# A helical minibinder against a HigB family toxin

The starting design is an 81-residue helical minibinder that lays its second and third helices against a type II toxin-antitoxin system HigB family toxin from Bacteroidota. All structures and binding effects here are computed, with none measured in the laboratory.

Target sequence: MIIVNQRLVDEFSFKNASTRRSLATWRKITEEAIWKKKLDVIKSFPNAKMLANNRARFEIIHNKFRLIGQIYYDQKIVEIRFIGTHNEYDKIDPSTV

Starting design: QISEEFKRVLRIFLRILRRLLKSKRFSKRQKRQIRIAIEFIKNILKNENGKNREELEKLAIKLMISIIELLIRAAIKRRRQ

Computed backbone of the complex, before any changes:
Amino acid sequence: MIIVNQRLVDEFSFKNASTRRSLATWRKITEEAIWKKKLDVIKSFPNAKMLANNRARFEIIHNKFRLIGQIYYDQKIVEIRFIGTHNEYDKIDPSTV
Amino acid sequence: QISEEFKRVLRIFLRILRRLLKSKRFSKRQKRQIRIAIEFIKNILKNENGKNREELEKLAIKLMISIIELLIRAAIKRRRQ
Repeated sequence: MIIVNQRLVDEFSFKNASTRRSLATWRKITEEAIWKKKLDVIKSFPNAKMLANNRARFEIIHNKFRLIGQIYYDQKIVEIRFIGTHNEYDKIDPSTV
Repeated sequence: QISEEFKRVLRIFLRILRRLLKSKRFSKRQKRQIRIAIEFIKNILKNENGKNREELEKLAIKLMISIIELLIRAAIKRRRQ
């Protein structure tokens, strides 16, 4: 997959040094994968939750941080929509970010 | 509703991407990403009247920025070695 809006992840990992390794791992797995369907996302990340509007929620450092990607299966693109703490995630609408 | 100016930008970017594939400077993973980007740009130029056209145009801009960032990071890594 190609990751777009990767600056959001880069800025978050800069401010949250503890996330750098986990986000680098998430990035590597995602860039090496080709997701054709929802099951492929779960195979790459068993703890991912599939959301409405071709979005997925990923757990970073267990449940401490959450990442939302919008997946364009035909284009093989993942767009970063959100990254934040669990508490920040509870304040947003995952379908509209 | 793609403007002729934007199509020219896409065609220029497509030409650049094809030259990057021929370079020995990039890894297998980077070349795979370049191939995905080529196919995406080709499909936009081929399907000018698609229903999700505006969304795909915005996505194409974000993709071009992401490829430029990839190139900058690859250039920086080479200087460290």

The binder covers target strand residues I2, V4, Y72, K76, I77 and E79, along with neighboring Q75. At the edges, helix 2 reaches target E31 and E32, while helix 3 reaches target Q6 and D10. Every change is made in the binder, and each variant is built on and compared with the reference, the best design so far.

## The contact faces of helices 2 and 3

After R29T, the binder is predicted to bind more tightly. In helix 2, R29 forms salt bridges with target E31 and E32, whereas T29 simply rests against E31. Exposed salt bridges often yield little because water competes for the charges, so a compact side chain may serve better here. This variant becomes the reference.

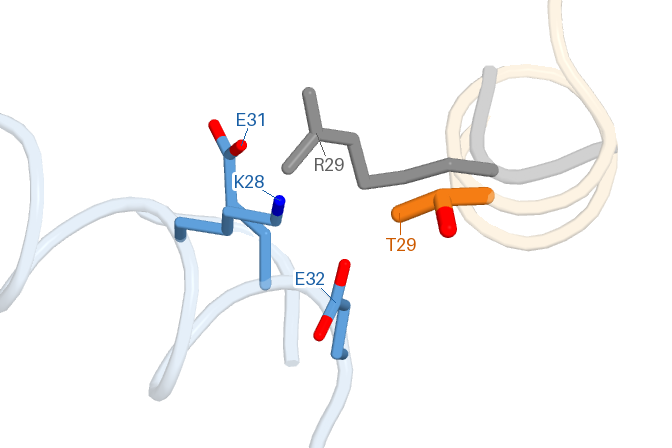
R29T near target K28, E31 and E32, with the old side chain gray, the new one orange and target residues blue. Here and below, any dashes link polar atoms that lie close in one sampled model; only those that persist from model to model count as bonds in the text.

The helix 3 pair L56M and K62L is worth a look because it is predicted to improve binding. L56 only grazes target Q75, but the longer M56 lies against both Q75 and Y72. L62 keeps the lysine's contact with target V4 and E79, giving up the E79 salt bridge and a like-charge encounter with R81. Binder K58 takes on both charge interactions. Better nonpolar packing may explain the gain, though neither change is tested alone. Both are carried forward.

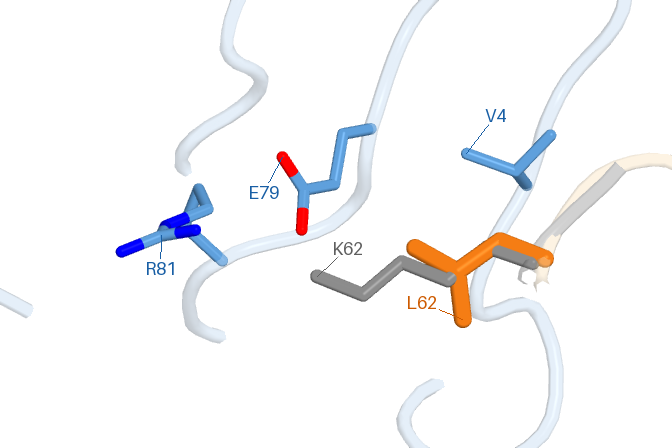
K62L beside target V4, E79 and R81.

Swapped into the reference, F40W greatly impairs predicted binding. F40, in helix 2, sits against target Q75 and I77. With tryptophan, the binder has no reliable modelled placement, so the larger ring may not fit, although no particular clash can be identified.

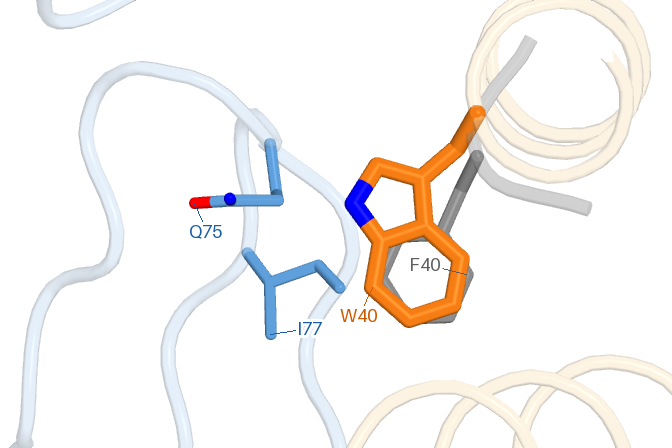
F40W with target Q75 and I77.

In the Q33I variant, predicted binding is preserved. Glutamine and isoleucine at this helix 2 position both lean on target I2 and E31, suggesting that the polar amide is dispensable. Binder R73 gains a salt bridge to target E31 without evident benefit, and the reference stays.

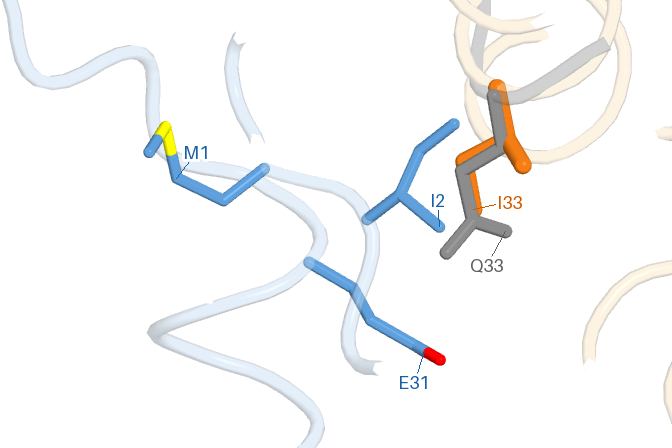
Q33I near target M1, I2 and E31.

For Q33M together with I36D, the prediction is that binding improves. M33 retains contact with target I2 and E31. One turn along helix 2, I36 touches target I2 and K76, whereas D36 leaves I2 and forms a salt bridge with K76. Binder L63 and S66 also regain contact with target V4. The new charge pair is a plausible contributor, but the changes arrive together. Both enter the reference.

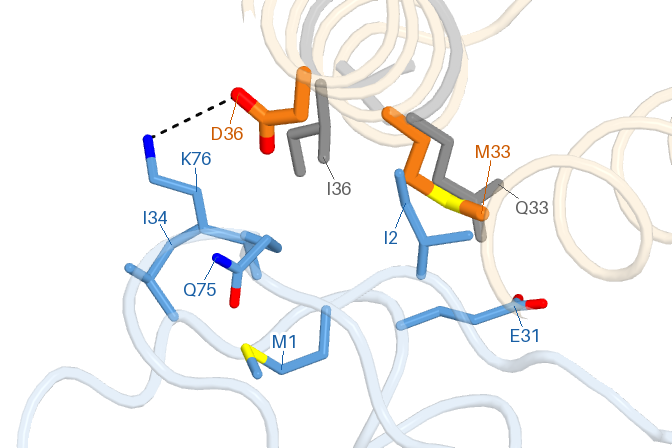
I36D and Q33M among target I2, E31 and K76.

## Helix 3 and the patch around target Y72 and Q75

After K58R and E69Q, the binder is expected to bind as before. R58 keeps the lysine's salt bridge to target E79, remains near positively charged R81, and adds a hydrogen bond to Y72. Q69 removes a negative charge near target D10 but only brushes D10 and Q6. These apparent refinements bring no net benefit and are not kept.

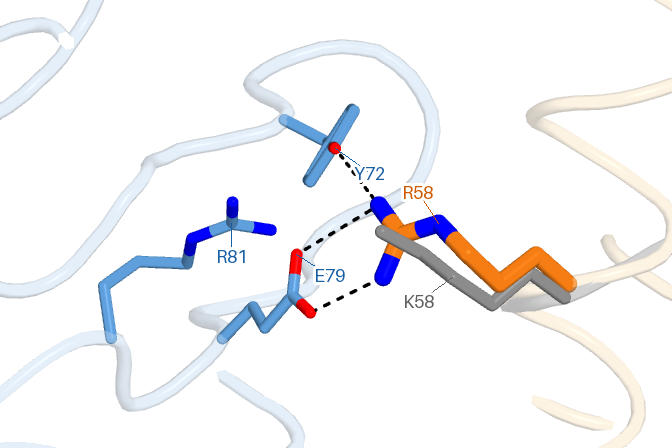
K58R beside target Y72, E79 and R81.

E55W with E69N deserves attention because the pair is predicted to impair binding. E55 both lies against target Y72 and hydrogen-bonds to it, while W55 keeps only the packing. N69 removes the like charge near target D10 but finds no lasting partner. Binder M56 also loses target Y72 and Q75, so disruption of this patch may account for the decline.

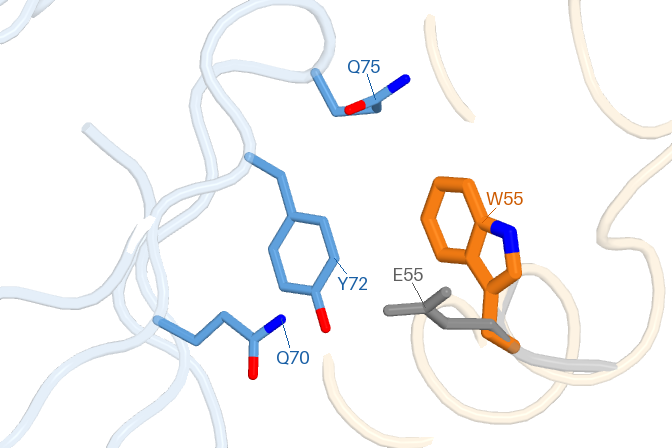
E55W near target Q70, Y72 and Q75.

Introduced into the reference, F40L weakens predicted binding. Leucine still touches target Q75 but no longer reaches I77. Binder M56 also loses target Y72, and binder L63 and S66 lose target V4. The phenyl ring may therefore help seat helix 3 as well as its own helix.

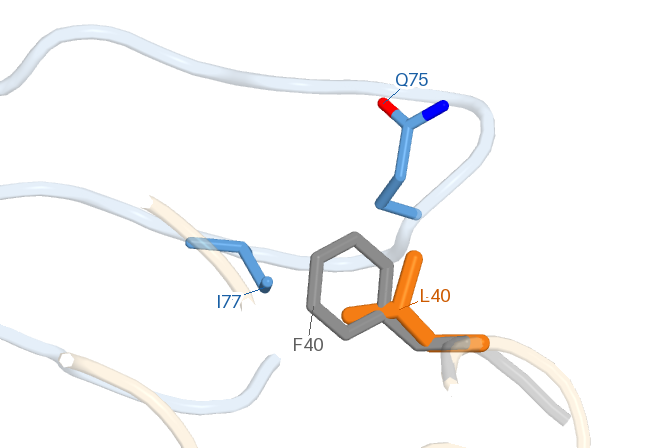
F40L beside target Q75 and I77.

## The rim around target E31

In the variant carrying M33Q and R79A, predicted binding is maintained. Q33 keeps contact with target I2 and trades packing on E31 for a hydrogen bond to the M1 backbone. Binder position 79, in helix 3, has no persistent target contact as either residue. The result suggests that D36 matters more than M33 in the earlier gain. The reference is unchanged.

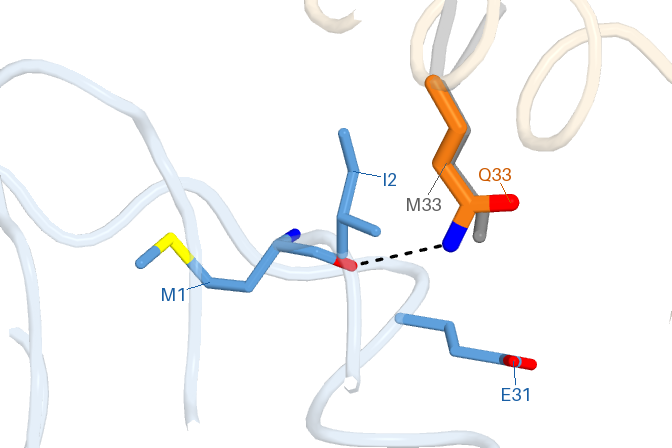
M33Q near target M1, I2 and E31.

With R32M and A37Y in helix 2, the prediction is that binding worsens sharply. R32 hydrogen-bonds to the backbone of target E31 and rests on I34, while M32 holds neither contact. Y37 presses against target I2, which alanine only skims. Binder L63 loses target I2, and binder M56 loses target Y72 and Q75. The lost hydrogen bond, crowding by tyrosine, or both could be responsible.

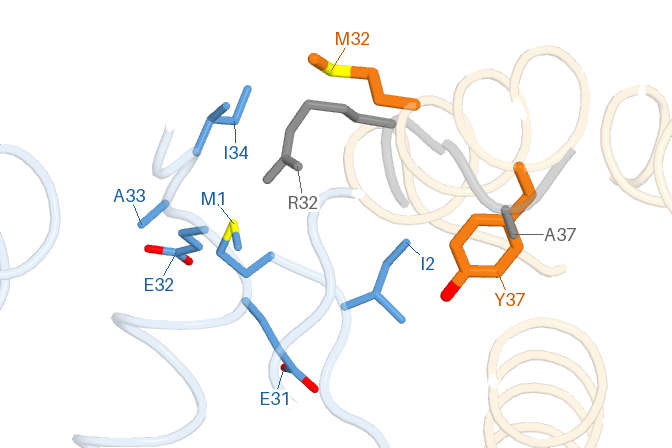
R32M and A37Y among target I2, E31, E32 and I34.

After R73E, the binder is predicted to bind much as it did. In helix 3, R73 pairs with target E31 but lies near the like charge of R27. E73 pairs with R27 instead. This mixed-charge rim appears to accept either sign, and the reference keeps arginine.

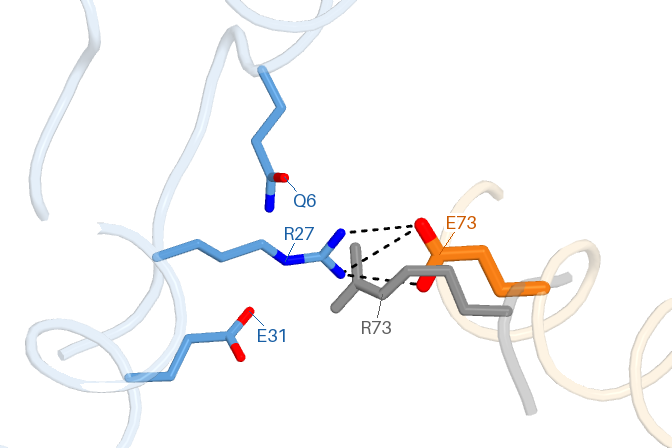
R73E near target Q6, R27 and E31.

## The surface from target V4 to Q75

E55P with L62K merits a look because the pair is expected to impair binding. P55 loses the glutamate's packing and hydrogen bond with target Y72, and proline can distort a helix. K62 still touches target V4 and restores a salt bridge to E79, but brings positive charge near R81. That bridge evidently fails to offset the combined costs.

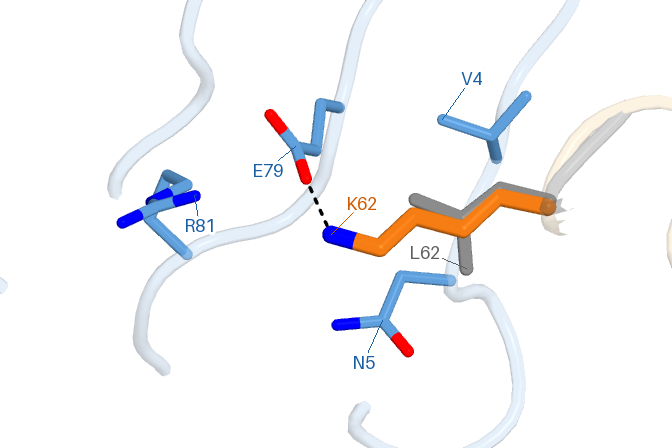
L62K beside target V4, E79 and R81.

Swapped into the reference, M56T and L62Y reduce predicted binding. The short T56 loses methionine's contacts with target Y72 and Q75. Y62 keeps target V4 and E79 and extends to N5, while binder L63 and S66 slip off V4. A gap at one position and extra bulk at the other may both unsettle helix 3.

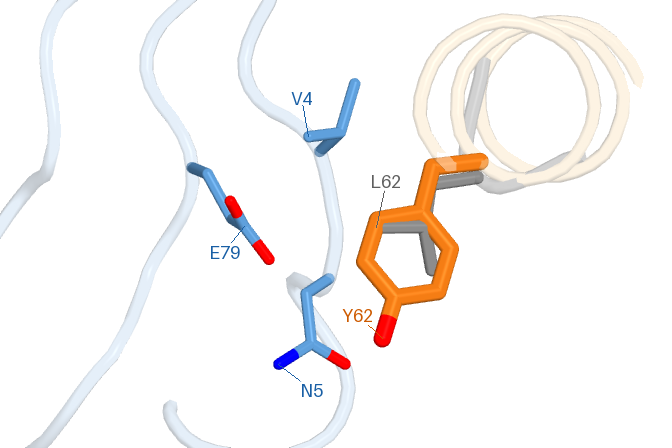
L62Y beside target V4, N5 and E79.

In the F40L and E55A variant, predicted binding is greatly diminished. L40 again misses target I77, and A55 offers neither packing nor a hydrogen bond to target Y72. The drop exceeds that of F40L alone, which points to a contribution from E55.

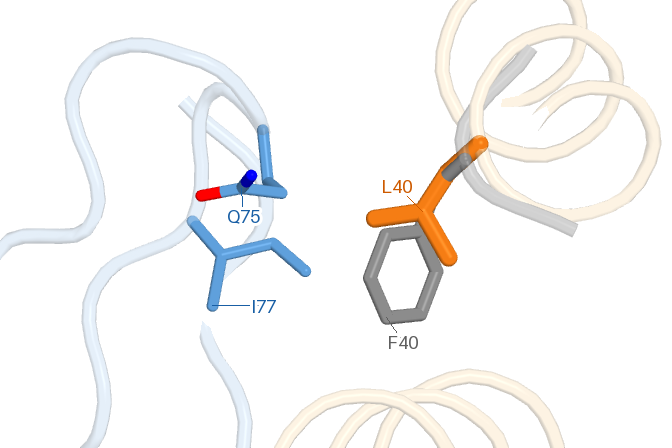
F40L near target Q75 and I77.

For F40Q combined with M56N, the prediction is that binding worsens greatly. Q40 retains target Q75 but loses I77, and N56 leaves target Y72 and Q75. Binder E55 also loses target Y72, although binder K58 and L62 now reach it. These polar replacements probably cover the patch poorly, and the rearranged contacts do not compensate.

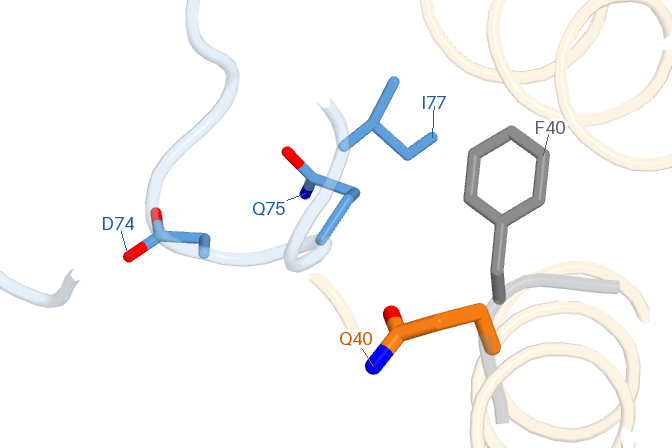
F40Q near target D74, Q75 and I77.

## The connecting loop and the flanking helices

After E48P, the binder is expected to bind as before. Position 48 lies in the loop between helices 2 and 3, where neither residue keeps contact with the target. Proline appears tolerated here, but the change is not retained.

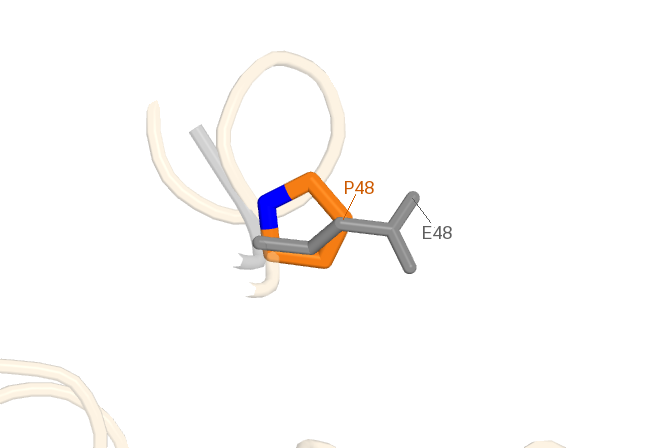
E48P, with no target residue close enough to be drawn.

F40M is worth examining because it is predicted to impair binding severely. Like phenylalanine, methionine touches target Q75 and I77, although binder L63 loses target V4. The contacts alone do not explain so large a drop. A flexible chain may be a poor substitute for a flat, rigid ring of the right size.

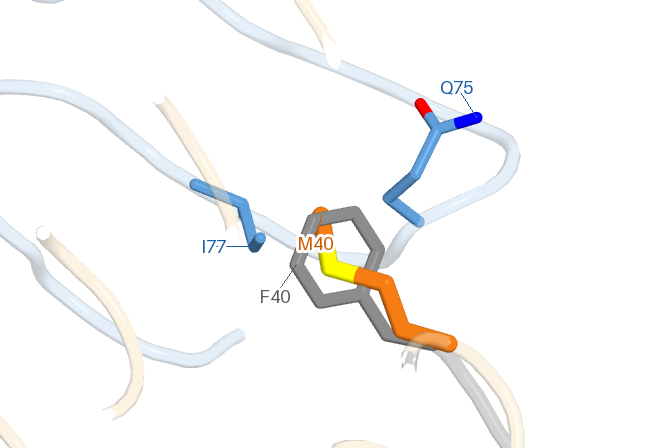
F40M beside target Q75 and I77.

Placed in the reference, R32M and K58T lower predicted binding. M32 stays against target I34 this time but cannot make arginine's hydrogen bond to the E31 backbone. T58 loses the salt bridge to target E79, along with the like-charge proximity to R81. Either lost polar interaction could contribute.

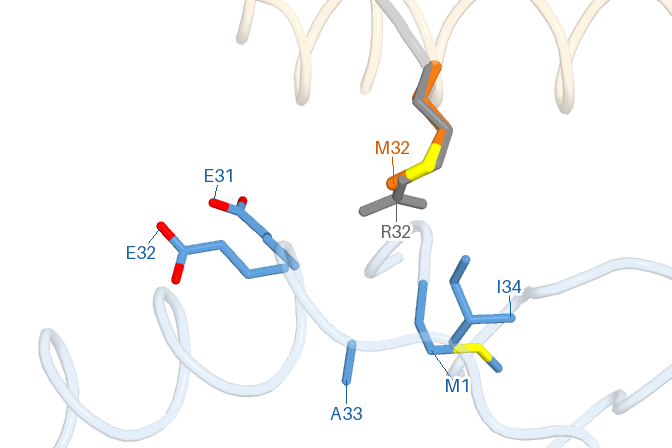
R32M near target E31, E32 and I34.

In the variant with D36S and E55P, predicted binding is sharply diminished. S36 touches target K76 but cannot form a salt bridge, and P55 again loses target Y72. The decline is larger than with E55P and L62K, consistent with a role for the D36 charge, although D36S is not tested alone.

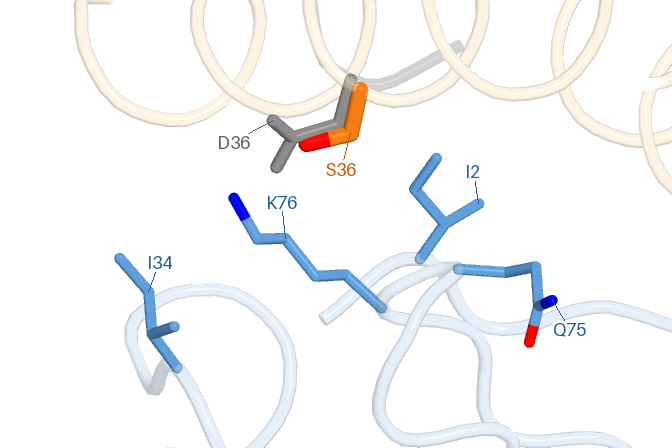
D36S near target I2, Q75 and K76.

## What this target asks of a binder

The best design carries R29T, Q33M, I36D, L56M and K62L. Its interface is modelled with confidence, and it is predicted to bind far better than the starting design.

Final design: QISEEFKRVLRIFLRILRRLLKSKRFSKTQKRMIRDAIEFIKNILKNENGKNREEMEKLAILLMISIIELLIRAAIKRRRQ

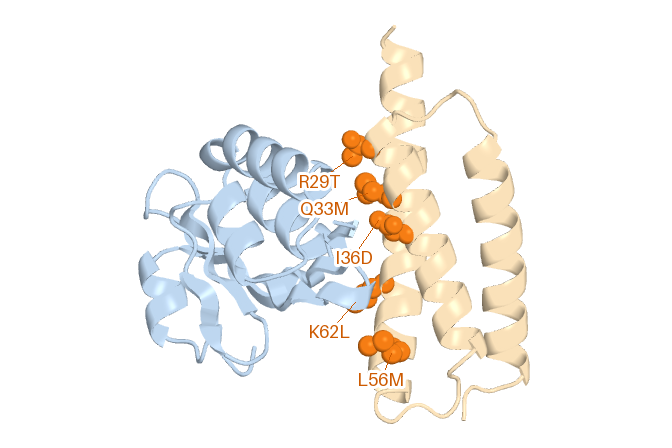
The final complex, with the target pale blue, the binder pale orange and side chains that differ from the start as orange spheres.

The predictions most clearly favor phenylalanine at binder position 40, against target Q75 and I77. Tryptophan, leucine and methionine each fall short. They also favor a compact threonine over arginine at 29, and glutamate at 55 to pack against and hydrogen-bond with target Y72.

On evidence from paired changes, the predictions favor a long nonpolar side chain at binder position 56 over target Y72 and Q75, and leucine at 62 against target V4. The same kind of evidence supports an acid at 36 facing target K76, arginine at 32 for the target E31 backbone, and a base at 58 facing target E79. Binder L59, L63 and S66 complete the modelled interface but are never varied.

Binder positions 33, 48 and 73 appear tolerant. The predictions argue against replacing F40 or E55 and, less certainly, against short polar residues at 56 or bulky rings at 37 and 62.